Student: The site on the long-chain acyl-CoA thioesterase FadM from Candidatus Cloacimonadota sets a strand, with backbone groups open to hydrogen bonding, beside a largely polar stretch of helix. How can a 73-residue minibinder satisfy both?

The target is: MIFEFRKRIYGYECDVYGHLNNANYLQILECARSEAMLEMDMSITRMRERNLQIFIRSFSLDYRKAIDLEEVIIVRSWYDKLTRVKGHWIQEILNSRQELCFRAEMIVVFASEGRSQRLPQDVYELFLSYKEPASDADPER

The starting binder is: MARRRFVERLPSSDLRDLISRMASHGEFTVKIEIEGDGLVVIEVKGSEEFIKYVEAKFRDFFRRLRERRRASS

In silico complex, binder last:
Amino acid sequence: MIFEFRKRIYGYECDVYGHLNNANYLQILECARSEAMLEMDMSITRMRERNLQIFIRSFSLDYRKAIDLEEVIIVRSWYDKLTRVKGHWIQEILNSRQELCFRAEMIVVFASEGRSQRLPQDVYELFLSYKEPASDADPER
Amino acid sequence: MARRRFVERLPSSDLRDLISRMASHGEFTVKIEIEGDGLVVIEVKGSEEFIKYVEAKFRDFFRRLRERRRASS
């Protein structure tokens, strides 16, 4: 499943030139991931009740096109790889003209009480049911 | 296209602050790996002009971070 999160960009999120500040992209991505988890009925709050945490081990940020003040963006979020110990998240930001402005790729790991943990079977099966197929294209091309 | 690699011990708050200081003009890529001991590997790819800018900004940022550490010892 490809999750979508729609948001308008406001002045407090921008630099002095009226473009979305580069660090605020990360905050918007986090909101989009949180909304996706709510849609899966496994919110961050429910994860915490089960003593489950998700940490980002690495991320690649590709800034392609500036996003302007008052632009309405769509954040597209999905994962194409999932094991009981880690996942590969992809997030893209499109502007109102459907142009790809930003792409992020993230390796996330599952943990409990600060230690690596395998997802419980029910959580793993739930997350697996929303996974996109892996791309046939080499990510390194 | 040029690239530059940095290796530095950074708390997460300093990493976010570092990212906020990069200009958003033109295309660029930032890759970040977080080691278990707080060591962060940062690779930046972009135009030669952008890489020169990032090198200057990161050099200044890391210098200030080291000065802050000495002042707190």

Tutor: The structures and binding effects here are computational predictions, with no experimental measurements behind them. Initially, binder F28, V30, I32 and I34 on the second strand pair through backbone hydrogen bonds with target Y63, L61, F59 and R57, respectively. The binder's first helix and following loop meet target N22, A23 and Q27.

Student: Each round substitutes binder residues in the parent sequence, the best so far. Would L15->A + I19->V + K31->Y + E33->F loosen its grip?

Tutor: Yes, the predicted grip is far weaker, with no reliable pose. Helix residue I19 packs against target N22 and A23, and L15 grazes F59, so shrinking them may leave gaps. But the strand contacts of K31 and E33 with target S60 and S58 are also at stake.

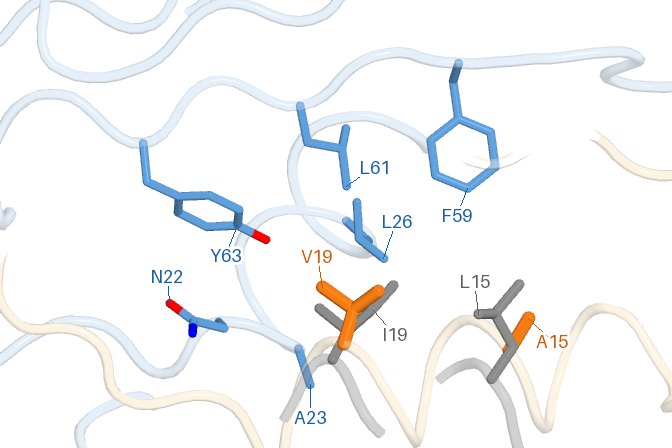
Binder I19->V and L15->A near target N22, A23 and F59, with old side chains gray, new ones orange and target residues blue. Each close-up shows one of several predicted models, with close polar atoms joined by dashes; the discussion ignores those that don't recur across predictions.

Student: How does E27->A + I32->T alter recognition?

Tutor: Predicted recognition worsens, and the pose is uncertain. Loop residue E27 lies against target R64, and I32 against F59. Small, polar threonine may suit that aromatic neighbour poorly.

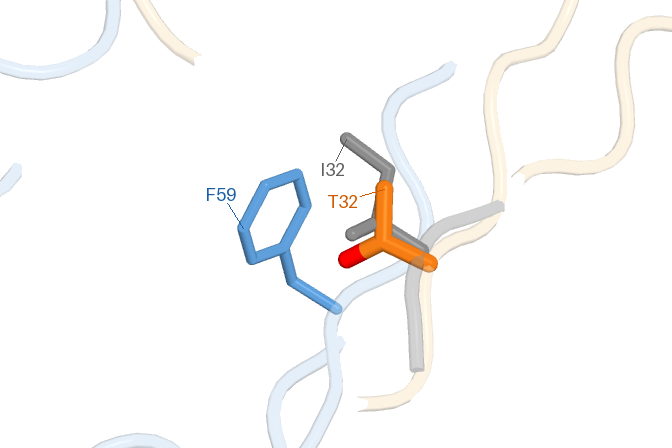
Binder I32->T beside target F59.

Student: Should F28->D + V30->P bind worse than the parent sequence?

Tutor: Yes, it is predicted to be far worse, without a dependable pose. Aspartate removes the ring resting on target Y63, while proline lacks the backbone NH used in strand pairing, here with target L61.

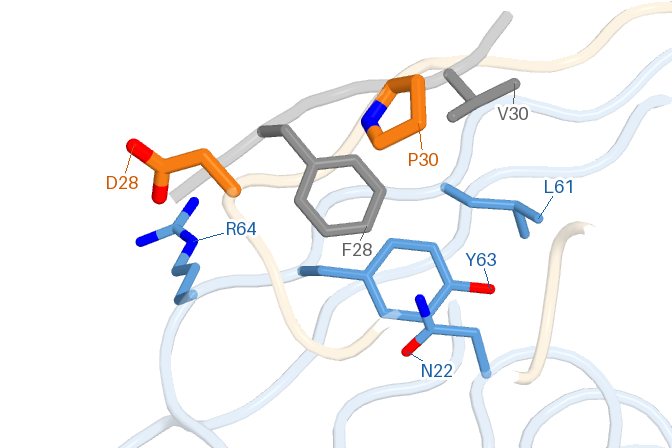
Binder F28->D and V30->P near target L61 and Y63, overlaid on the parent's pose.

Student: Help me understand the effect of S20->F + E27->I + F28->A + I32->V.

Tutor: Modelled recognition suffers. Helix residue F20 gains packing on target N21 and A23, and V32 retains F59. However, A28 holds target Y63 only by the backbone, I27 scarcely reaches R64, and binder M22 loses its hydrogen bond to target N22. The losses apparently outweigh the gain.

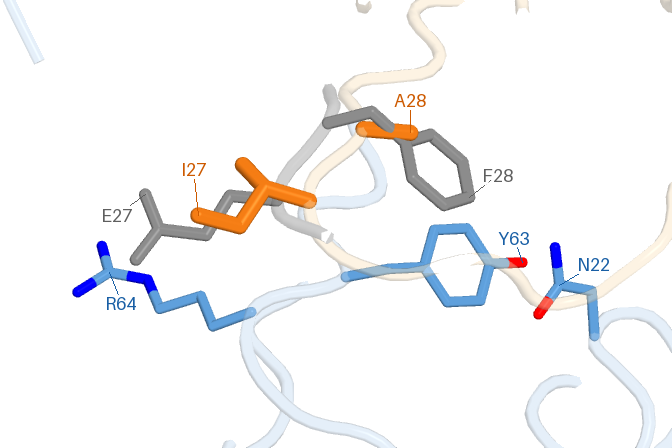
Binder F28->A and E27->I near target N22, Y63 and R64.

Student: Does M22->L + F28->H enhance affinity?

Tutor: No, predicted affinity is comparable, so the parent sequence stays. H28 preserves pairing and packing with target Y63 and adds a hydrogen bond to N22, while L22 gives up its backbone bond to that same asparagine. These effects may cancel.

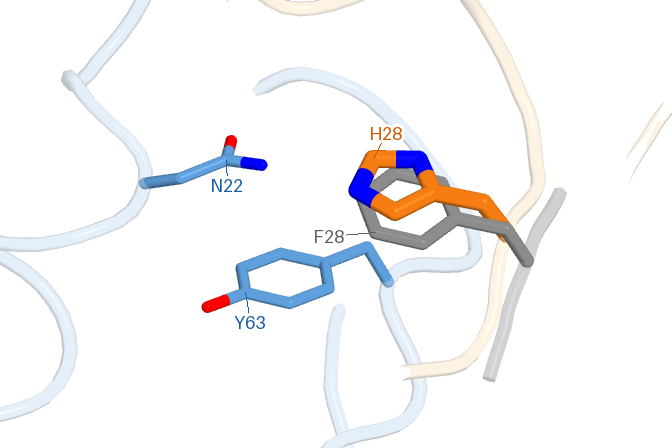
Binder F28->H beside target N22 and Y63.

Student: Would K31->E + I32->L lose grip?

Tutor: Yes, the predicted grip loosens and placement is unreliable. Glutamate reverses the charge beside target S60, and leucine moves the side-chain branch beside F59. This round cannot separate them.

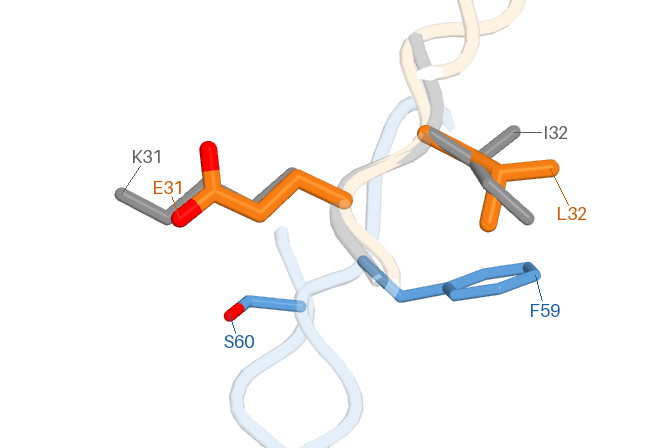
Binder I32->L and K31->E near target F59 and S60.

Student: What does E27->L + T29->R do to recognition?

Tutor: It worsens in the prediction, leaving no trustworthy pose. Strand residue T29 hydrogen-bonds to target D62, and E27 touches R64. Arginine might seem a natural partner for aspartate, but nothing here shows them pairing.

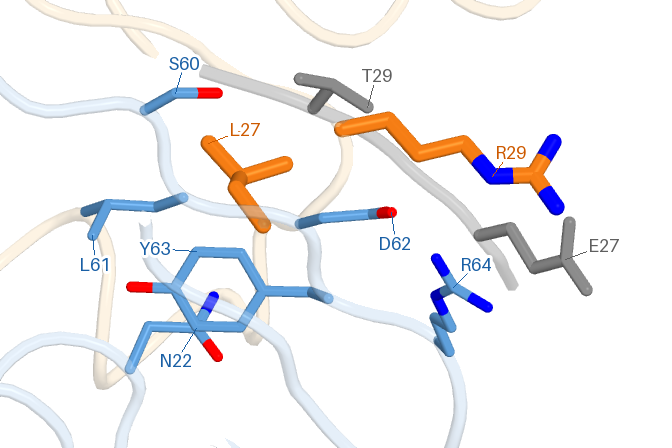
Binder T29->R and E27->L near target D62 and R64, overlaid on the parent's pose.

Student: Should M22->G + I34->A bind less well?

Tutor: Yes, far less well by prediction, with no settled pose. Both original residues bond through their backbones, to target N22 and R57 respectively. Glycine's flexibility and alanine's weaker strand preference may undermine that geometry.

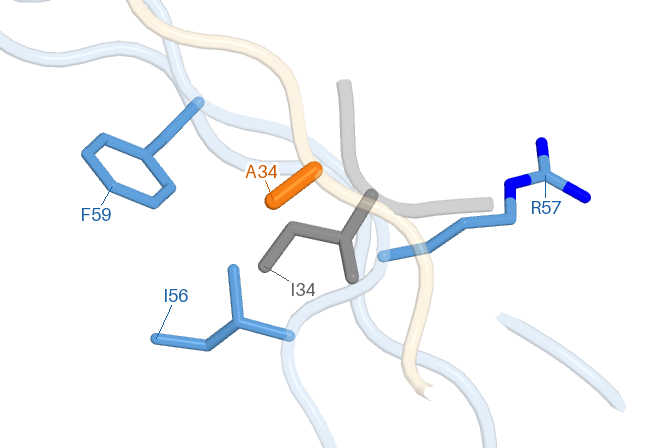
Binder I34->A near target I56, R57 and F59, overlaid on the parent's pose.

Student: I wonder how R16->D + E33->Y affects recognition.

Tutor: Computed recognition suffers. Helix residue R16 hydrogen-bonds to target Q27, whereas the short aspartate only brushes A23 and L26. Y33 still packs on target S58, making position 16 the likelier cause.

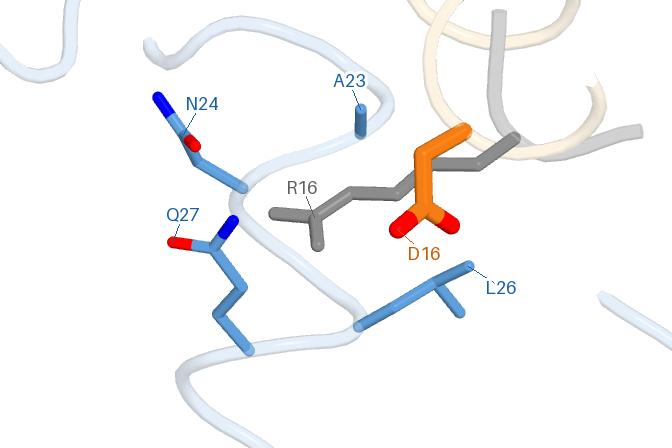
Binder R16->D near target A23, L26 and Q27.

Student: Does I19->A + F28->Y raise affinity?

Tutor: No, predicted affinity falls sharply, and no convincing pose emerges. Tyrosine keeps a ring for target Y63 but adds a hydroxyl to accommodate. Alanine removes most of the side chain covering target N22 and A23. Either could matter.

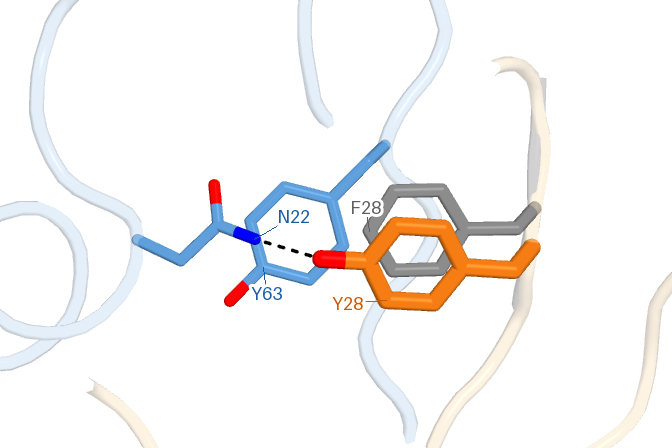
Binder F28->Y beside target N22 and Y63.

Student: Would R16->L + V30->E weaken the grip?

Tutor: Yes, the modelled grip weakens greatly, and the pose is unresolved. Leucine cannot make arginine's hydrogen bond to target Q27, and glutamate brings charge beside hydrophobic L61, where shedding water could be costly.

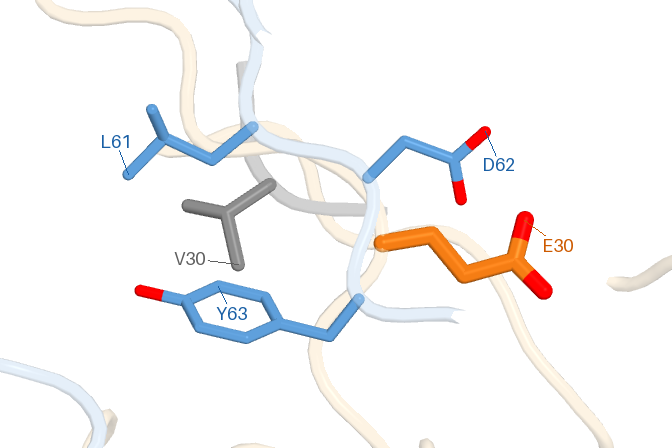
Binder V30->E near target L61, D62 and Y63, overlaid on the parent's pose.

Student: How does I32->L + I34->F change recognition?

Tutor: Predicted recognition improves, making this the parent sequence. F34 keeps the backbone pairing with target R57 and adds packing on I56, while L32 maintains both kinds of contact with F59. Binder V30 now packs on target L61, though E33 leaves S58. The added hydrophobic contact plausibly helps, and leucine at 32 is evidently acceptable in this combination.

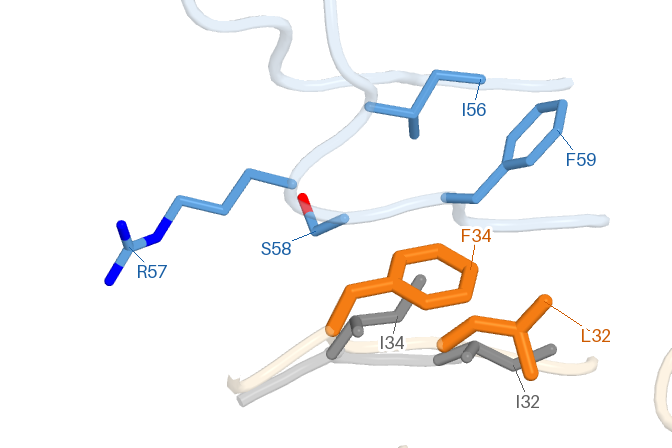
Binder I34->F and I32->L along target I56, R57, S58 and F59.

Student: Should S20->G + V30->I bind worse than this parent sequence?

Tutor: No, it is predicted to bind better, and both substitutions carry forward. S20 hardly meets the target, but G20 makes a backbone hydrogen bond to N21, perhaps because glycine allows a closer approach. The larger I30 extends its packing from target L61 to Y63.

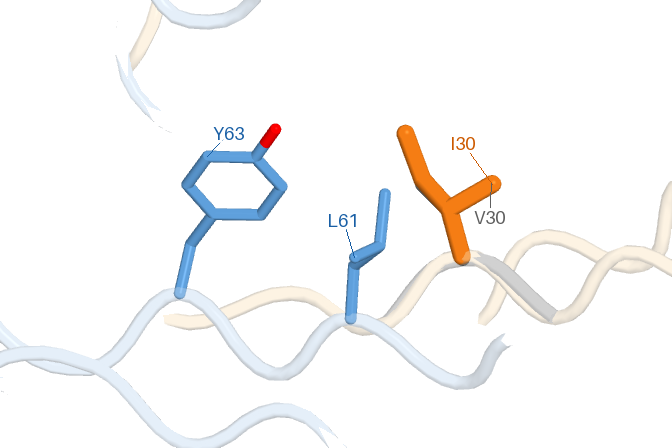
Binder V30->I beside target L61 and Y63.

Student: What is the effect of I19->T + M22->H + E27->Q + F34->K?

Tutor: Predicted recognition suffers badly, with no credible pose. Polar threonine and charged lysine replace hydrophobic groups covering target A23 and I56, which may be costly. The loop contacts with target N22 and R64 could also be disturbed.

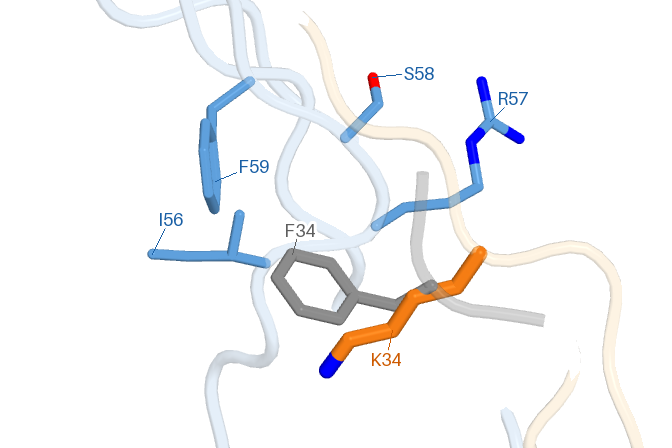
Binder F34->K near target I56, R57, S58 and F59.

Student: Does S24->F + F34->Q enhance affinity?

Tutor: No, predicted affinity is greatly diminished. Loop residue 24 loses a hydrogen bond to target N22. Q34 trades packing on target I56 for a bond to its backbone and packing on R57. Binder G20 loses its bond to target N21, and I30 its packing on L61 and Y63. New contacts, including binder L15 with target F59, seemingly cannot compensate.

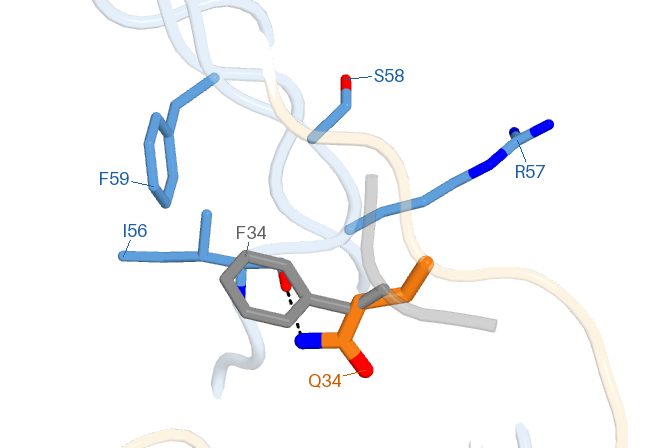
Binder F34->Q near target I56, R57, S58 and F59.

Student: Would S12->R + R16->L + E27->P + K31->D lose grip?

Tutor: No, the predicted grip tightens, and all four are kept. In this parent sequence, R16 forms a salt bridge with target E30. R12, replacing a serine with no steady contact, takes over that bridge and hydrogen-bonds to Q27, while L16 packs on target L26. D31 hydrogen-bonds to target S60, where lysine only packed, and P27 makes little contact. R16->L fares poorly alongside V30->E, so its partners seem to matter.

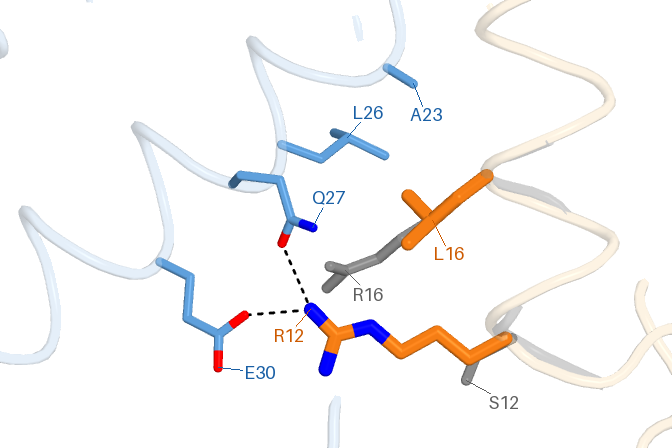
Binder R16->L and S12->R near target A23, L26, Q27 and E30.

Student: Which design is best overall, and what does this target want?

Tutor: This last one, predicted to bind far better than the start, with a confidently modelled interface: MARRRFVERLPRSDLLDLIGRMASHGPFTIDLEFEGDGLVVIEVKGSEEFIKYVEAKFRDFFRRLRERRRASS

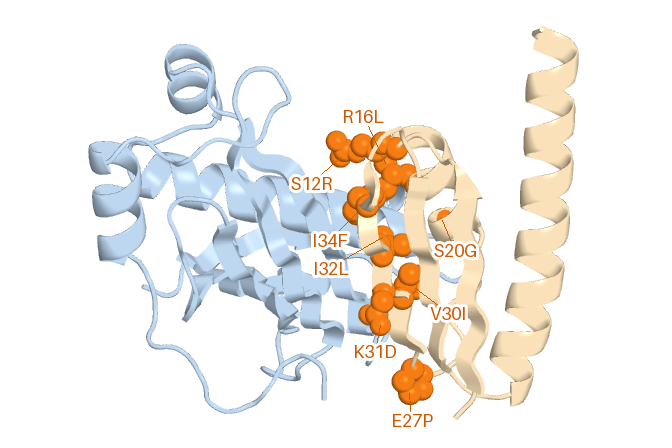
The final complex, with the target pale blue, the binder pale orange and side chains that differ from the start as orange spheres.

The predictions favor an intact strand pairing, dressed with a ring at binder 28 against target Y63, isoleucine at 30 against L61 and Y63, leucine at 32 against F59, and phenylalanine at 34 against I56. Aspartate at 31 can bond to target S60.

On the binder's helix, they favor arginine at 12 for target Q27 and E30, leucine at 16 for L26, isoleucine at 19 for N22 and A23, and glycine at 20 for N21, followed by M22's backbone bond to target N22.

They disfavor proline or charge at 30, smaller side chains at 19, and small or polar ones at 34. Since substitutions always come in groups, each single-position preference remains an inference.